Side-chain substitutions in a minibinder against a Burkholderia Knr4/Smi1-like protein

The target was a Knr4/Smi1-like domain-containing protein from Burkholderia, with this sequence: MSIQFKRLGMSEAEIDQEERDSKRRFKASRRSEMIAVYHAPLPSAAELDQLEHQIGASLPLEYRQFLEAFNGGEPSGNLLWSGDREKVVNYLFSSTAPRSSTFSIMKNMEIYRKRFPSELICIGSAGGGDLILLSVKRDKVGGVYYWSHGLESESDGSGYWDNVELVSDSLSHFFDMLHD

The starting design was a helical minibinder of 71 residues: SRRALRLLERQARRFRRQMAKAPSIDEAEKLADPAMFEFRRVAKRAGLPTSAARTVFEEIVRDGFRARGLS

Folding the sequences together gives this model.
Amino acid sequence: MSIQFKRLGMSEAEIDQEERDSKRRFKASRRSEMIAVYHAPLPSAAELDQLEHQIGASLPLEYRQFLEAFNGGEPSGNLLWSGDREKVVNYLFSSTAPRSSTFSIMKNMEIYRKRFPSELICIGSAGGGDLILLSVKRDKVGGVYYWSHGLESESDGSGYWDNVELVSDSLSHFFDMLHD
Amino acid sequence: SRRALRLLERQARRFRRQMAKAPSIDEAEKLADPAMFEFRRVAKRAGLPTSAARTVFEEIVRDGFRARGLS
């Protein structure tokens, strides 16, 4: 079955509906940000080339194709069996979401700078503050990794791999593993 | 479904712990964005309105900020 991705952010109608239902308004800056994320365009080739320059590596082909087609999103199947436990995939980040937004690839790269191996980049949010990472370096280019927030070692730099688990050799296989 | 509700409970417990352990209010805020969408998604799967998930989410965030400001 082909996996699908729901657009990130919230439409104005979604926000209005949730404000009505909860009888609470979103803060104006949050409303603006979510609407801007919802309207983020698909990236141009030039924008993806710029992303590669910012990262300092080429994007694996399947990931570049994913960004061109979907530009992030909430996967239709979001559960993953890897190792001896079930994991939750929350959403994949956008290449063109506003740079200040936590839906942005580069914002998350900034937030988590030096907290995972340098050959990996952030591509998604997983359950409970965990991350989905992608290898952009030679040894496992295109490999998909799970980063466990709760298992992070003290920041002396020696334990970057202690909380990181390979879950798939490729992005397409990773998507095939996702189920509801 | 029962599976989706168990996932919500597990994620809520995990998120409460992470809010409590965050080194600053700023770090706690950065954890909150992805959690909101996680709760909204689980609520939809359980047949609950996403506004209910937002209410639970906001309560956890508020409690976490309050505890941090008091400690």
């Amino acid at each position: 079955m082909s996996i699908q991705f729901k657009r990130l952010g919230m439409s104005e109608a979604e926000i209005d509906q949730e404000e009505r239902d909860s009888k609470r308004r979103f803060k104006a800056s949050r409303r603006s940000e979510m609407i801007a994320v919802y309207h983020a365009p698909l990236p141009s080739a030039a924008e993806l080339d710029q992303l590669e320059h910012q990262i300092g590596a080429s994007l694996p082909l399947e990931y570049r194709q994913f960004l061109e087609a979907f530009n992030g999103g909430e996967p239709s199947g979001n559960l993953l069996w890897s190792g001896d436990r079930e994991k939750v995939v929350n959403y994949l980040f956008s290449s063109t979401a506003p740079r200040s937004s936590t839906f942005s690839i580069m914002k998350n790269m900034e937030i988590y700078r030096k907290r995972f191996p340098s050959e990996l980049i952030c591509i998604g949010s997983a359950g409970g503050g965990d991350l989905i990472l992608l290898s952009v370096k030679r040894d496992k280019v295109g490999g998909v990794y799970y980063w466990s927030h709760g298992l992070e070692s003290e920041s002396d730099g020696s334990g970057y791999w202690d909380n990181v688990e390979l879950v798939s050799d490729s992005l397409s296989h990773f998507f095939d593993m996702l189920h509801d | 479904s029962r599976r989706a509700l168990r996932l919500l409970e597990r994620q809520a417990r995990r998120f409460r712990r992470q809010m409590a352990k965050a080194p600053s209010i700023d770090e706690a805020e950065k954890l909150a964005d992805p959690a909101m969408f996680e709760f909204r998604r689980v609520a939809k799967r359980a047949g609950l309105p996403t506004s209910a998930a937002r209410t639970v989410f906001e309560e956890i965030v508020r409690d976490g900020f309050r505890a941090r400001g008091l400690s």

All structures and binding outcomes described here were predicted by computation, and none was measured in the laboratory.

The site on the target included strands carrying V88, N90 and Y91, and a glycine-rich stretch from S125 to L131 with backbone available for hydrogen bonds. A helix contributed K107, N108, I111 and Y112, while another part of the site presented the polar residues E18, S22 and R24. The starting binder met the glycine-rich stretch with helix 1, laid helix 2 across the strands and reached the polar patch with helix 3. Each variant was made from the current lead, the best design up to that point, and compared with it.

The R62Q substitution in helix 3 of the starting design was predicted to diminish binding sharply. Binder R62 had made no consistent contact with the target, yet the variant could not be placed on the target with confidence. The contacts did not explain this loss, a reminder that a residue without an obvious partner is not necessarily free to change.

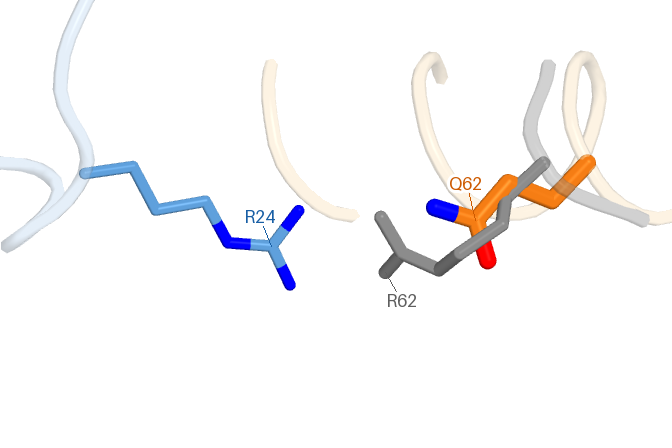
R62Q is shown near target R24, with the old side chain in gray, the new one in orange and the target in blue. Dashes in these pictures mark polar contacts in a single prediction; only those that persist from model to model count as bonds in the text.

R14W, in helix 1, was strongly disfavored by the calculation. Binder R14 had formed a salt bridge with target D130, hydrogen-bonded to the backbone of G127 and rested against G128. No reliable binding arrangement emerged for the variant, so its contacts were unknown. Tryptophan is bulky and uncharged, and it may have fitted poorly against the backbone while also giving up the ion pair.

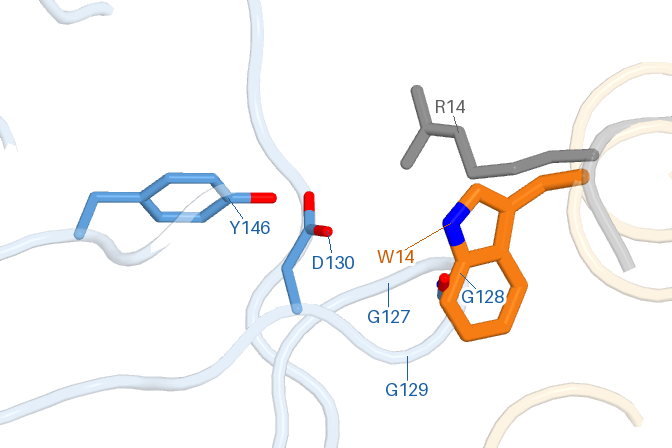
R14W, with the variant overlaid on the earlier design's pose, is shown with target G127, G128, G129, D130 and Y146.

E38N, in helix 2, gave a large predicted loss. Binder E38 had lain against target G127 and hydrogen-bonded to the backbone of G128, while its own backbone bonded to target N90. The placement of this variant was also uncertain. Asparagine is shorter than glutamate and neutral, so it may have lacked the reach or the charge to engage the glycine-rich stretch.

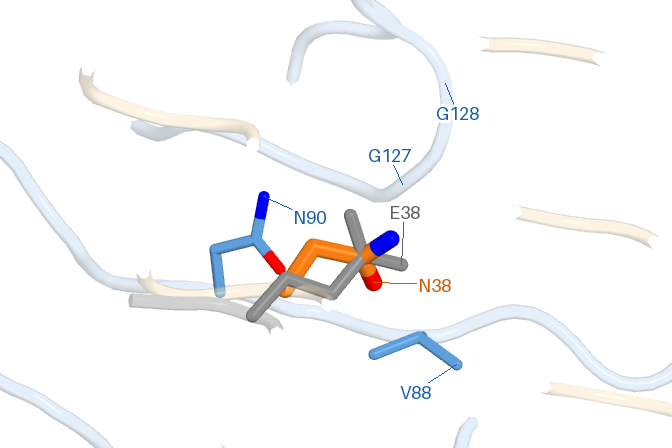
E38N is shown with target V88, N90, G127 and G128.

With R41M, a turn farther along helix 2, the design was predicted to bind far worse. The arginine had hydrogen-bonded to the backbone of target P75 and N90 and leaned on N78. Methionine keeps a long, flexible chain but has no side-chain hydrogen-bond donor. That was a plausible cause, although the modelled complex was too uncertain to confirm it. The starting design remained the current lead.

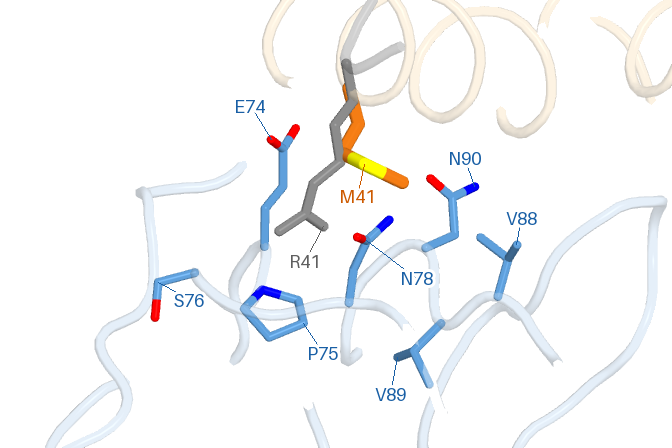
R41M, with the variant overlaid on the earlier design's pose, is shown with target residues including P75, N78, V89 and N90.

K30L, in helix 2, was predicted to boost binding greatly. Binder K30 had touched target T102 and I111, but it also held a positive charge close to target K107. Leucine kept the contacts with T102 and I111 and added target N108 and Y112. The gain probably came from relieving charge repulsion while fitting a nonpolar side chain against a partly hydrophobic surface. Elsewhere, binder L7 met target V88, and the backbone of binder P34 lost its hydrogen bond to target N90. K30L was carried forward.

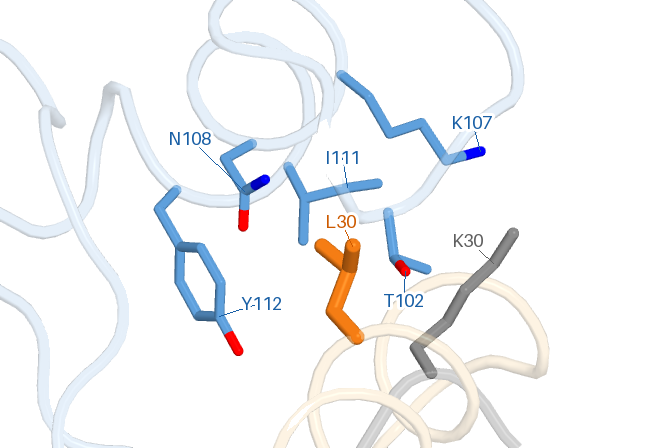
K30L is shown with target T102, K107, N108, I111 and Y112.

F37Y, in helix 2 of the new lead, left predicted binding about the same. Binder F37 had sat against target Y91 and F103, and tyrosine retained both while also reaching E74. The shared aromatic ring seemed to do the useful work. A salt bridge between binder R3 and target E86 disappeared without evident net cost. The current lead kept F37.

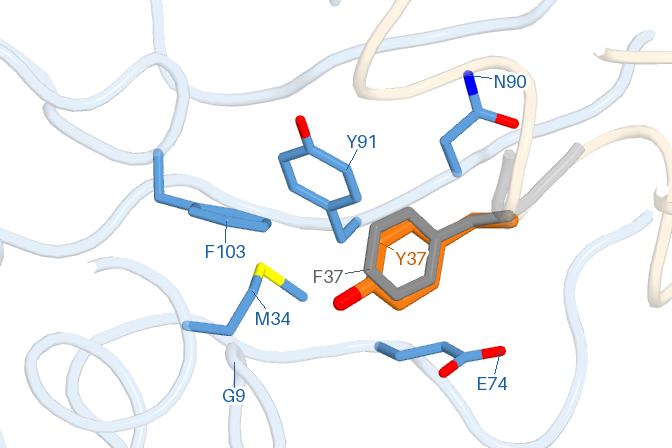
F37Y is shown with target residues including E74, N90, Y91 and F103.

The helix 2 substitution R40K was expected to reduce affinity. In the current lead, binder R40 only grazed target E18 and E74, whereas lysine formed a salt bridge with E18. That local change looked helpful and did not account for the result. Binder R3 and L7 lost their contacts with target E86 and V88, so a wider shift may have outweighed the new ion pair.

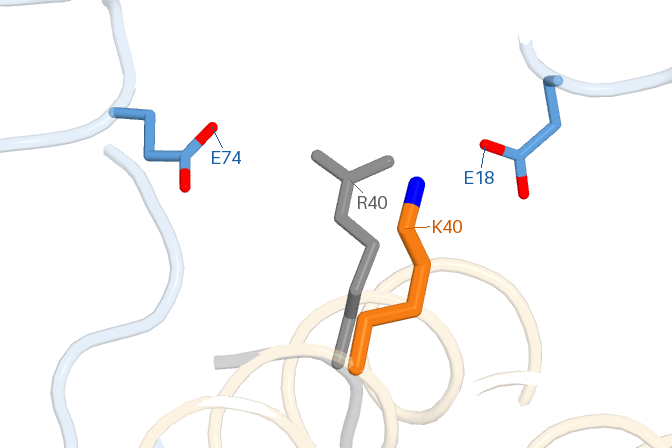
R40K is shown with target E18 and E74.

The calculation strongly disfavored L31F, also in helix 2. Binder L31 had rested on target G129, and phenylalanine touched both G129 and H149. Other contacts rearranged: binder Q18, D33 and E38 gained interactions, while R3 and L7 lost theirs. The larger, more rigid ring may have nudged the binder out of its preferred seating, though the contacts gave no clear cause for so large a loss.

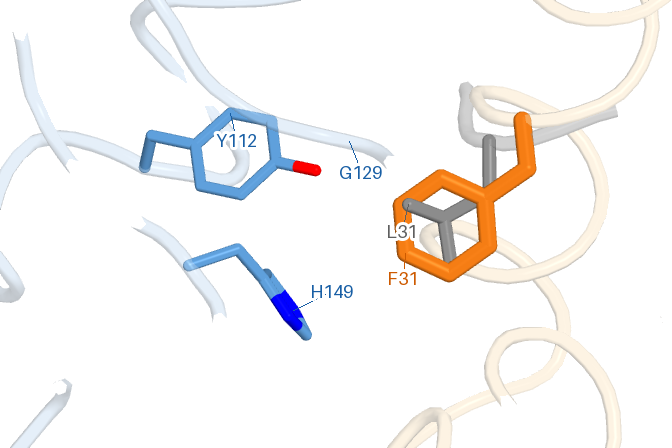
L31F is shown with target Y112, G129 and H149.

R14S, in helix 1, was predicted to bind worse than the current lead. Serine still touched target G128 and hydrogen-bonded to its backbone, and binder Q11 picked up contacts with target G127 and G128. However, the arginine's salt bridge with target D130 and its bond to the G127 backbone were gone. Since both a small residue and a bulky one had fared worse here, the charge and reach of arginine probably mattered.

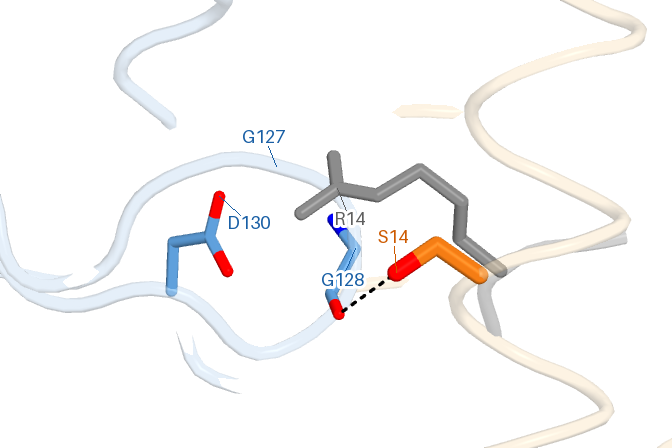
R14S is shown with target G127, G128 and D130.

D33E, in helix 2, brought a large predicted loss. Binder D33 had formed a salt bridge with target R30 and a hydrogen bond with T102, despite lying near the negative charge of target E33. Glutamate kept the salt bridge and pressed against target Y91, T102 and F103, but lost the hydrogen bond. The contacts of binder R3 and L7 went as well. The extra methylene probably displaced the carboxylate, suggesting that length mattered here even with the charge conserved.

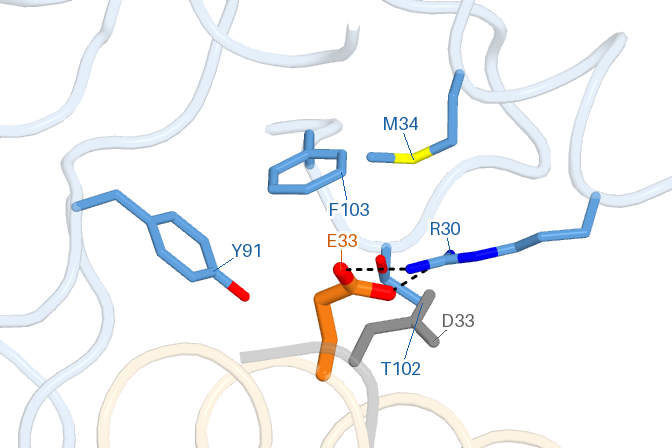
D33E is shown with target R30, M34, Y91, T102 and F103.

E38Y, in helix 2, was expected to reduce affinity severely. In the current lead, binder E38 touched target V88 and G127 and hydrogen-bonded to the G128 backbone. Tyrosine lay against target V88 and N90 and no longer engaged either glycine. Together with E38N, this suggested that the position needed a carboxylate able to reach the target backbone, whose NH groups are natural partners for it.

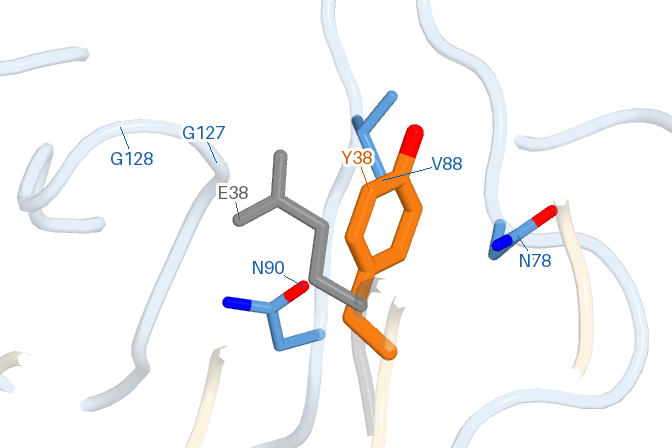
E38Y is shown with target V88, N90, G127, G128 and N78.

R54Y, in helix 3, was favored by the calculation. Binder R54 had made a salt bridge with target E18 and touched S22, but it also sat near the positive charge of target R24. Tyrosine hydrogen-bonded to E18 and settled against E18, S22 and R24. A neutral ring with a hydroxyl probably suited this patch of mixed charge, keeping a polar link while removing the repulsion. Binder R40, T50 and S51 also gained contacts in the area. The current lead became K30L/R54Y.

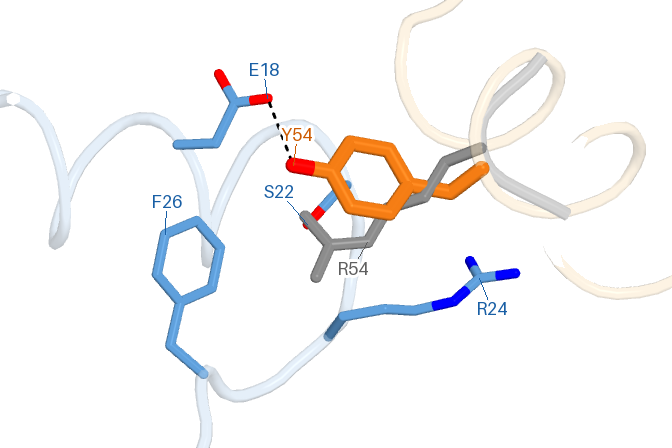
R54Y is shown with target E18, S22, R24 and F26.

P34F, in helix 2, was expected to enhance affinity. Binder P34 had touched target Y91 and S125, and phenylalanine kept both while extending to F93 and L131. The ring appeared to fill hydrophobic space beyond the reach of proline, and replacing a proline may also have made the helix more regular. Binder F15 gained contact with target G128 and G129, and binder P23 with target R115, while binder L7, R10 and Q11 lost interactions around target E86 and V88. The current lead became K30L/P34F/R54Y.

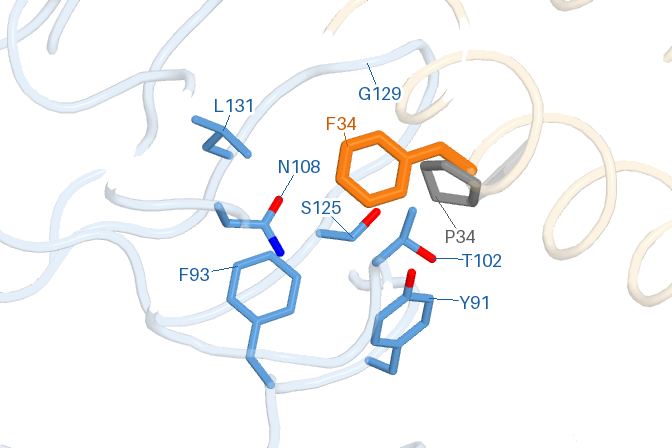
P34F is shown with target residues including Y91, F93, S125 and L131.

L30Y, in helix 2, was predicted to diminish binding. Tyrosine retained the leucine's contacts with target T102, N108, I111 and Y112, touched K107 and hydrogen-bonded to N108. Around it, however, the hydrogen bonds from binder E27 to target Y112 and from binder D33 to target T102 were lost, as was the contact of binder P23 with target R115. The larger ring may have made room at its neighbors' expense. Of the residues tried here, the compact, uncharged leucine seemed to fit best, and it was retained.

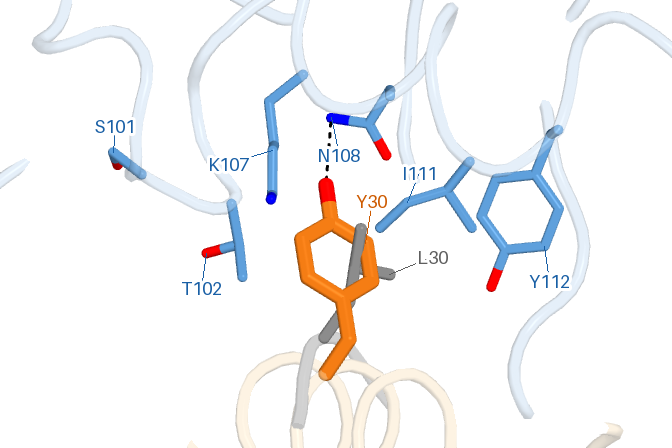
L30Y is shown with target residues including T102, K107, N108, I111 and Y112.

Q18A, in helix 1, made no appreciable difference to predicted binding. Binder Q18 had hydrogen-bonded to the backbone of target G128 and touched H149, and alanine kept only the H149 contact. Binder L7, R10 and Q11 regained their interactions, while L31, F34 and F37 lost some packing. Either the glutamine's hydrogen bond contributed little or these shifts balanced out. The substitution was not carried forward.

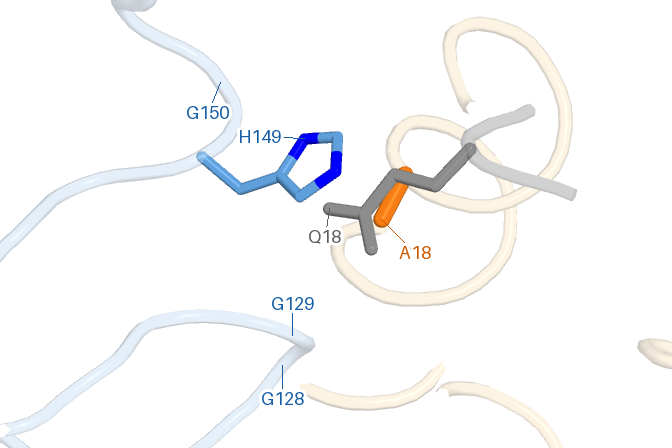
Q18A is shown with target G128, G129, H149 and G150.

F37Y, now made in the K30L/P34F/R54Y lead, was essentially neutral in the calculation. Binder F37 had lain against target E74, N90 and Y91. Tyrosine kept these contacts, added target F103 and hydrogen-bonded to E74, which also formed a salt bridge with binder R45. Polar groups must shed water to pair up, which may explain why the added bonds brought no net benefit. The current lead was unchanged.

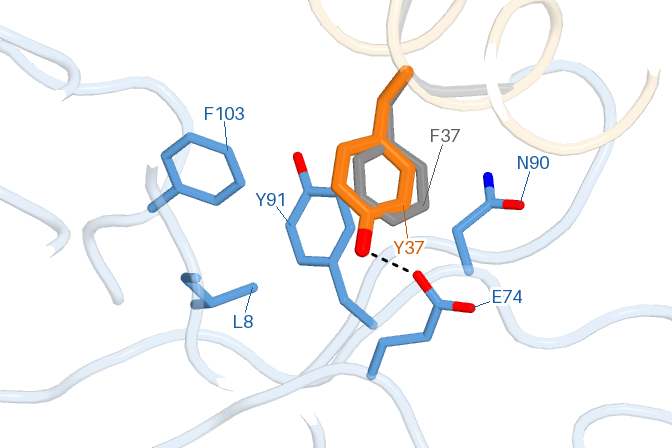
F37Y is shown with target L8, E74, N90, Y91 and F103.

The best design overall was K30L/P34F/R54Y. It was predicted to bind far better than the starting design, and its interface was modelled with confidence. Its sequence was: SRRALRLLERQARRFRRQMAKAPSIDEAELLADFAMFEFRRVAKRAGLPTSAAYTVFEEIVRDGFRARGLS

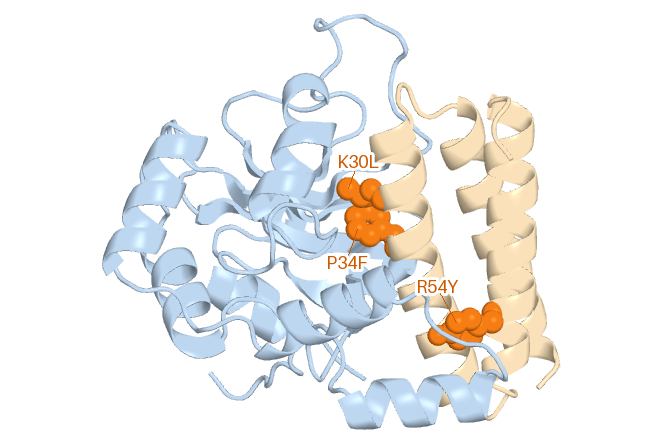
The whole final complex is shown with the target in pale blue, the binder in pale orange and the side chains changed by K30L/P34F/R54Y as orange spheres.

For this target, the predictions favored an interface carried mainly by binder helix 2. They preferred a medium-sized nonpolar residue, leucine, at position 30 against target I111 and Y112, and phenylalanine at position 34 against target Y91, F93 and L131. At position 37, phenylalanine and tyrosine served about equally. In helix 3, they preferred tyrosine to arginine at position 54, beside the opposite charges of target E18 and R24.

Around that packing, the predictions favored keeping specific polar side chains on the binder: R14 for target D130, the short D33 for target R30 and T102, the longer E38 for the backbone of target G128, and R41 for hydrogen bonds around target N90. Arginine was also preferred at binder positions 40 and 62, for less clear reasons, while position 18 tolerated alanine. The calculations argued against positive charges beside target K107 or R24, aromatic bulk at binder positions 30 and 31, and trading the hydrogen bonds of binder D33 or E38 for other packing.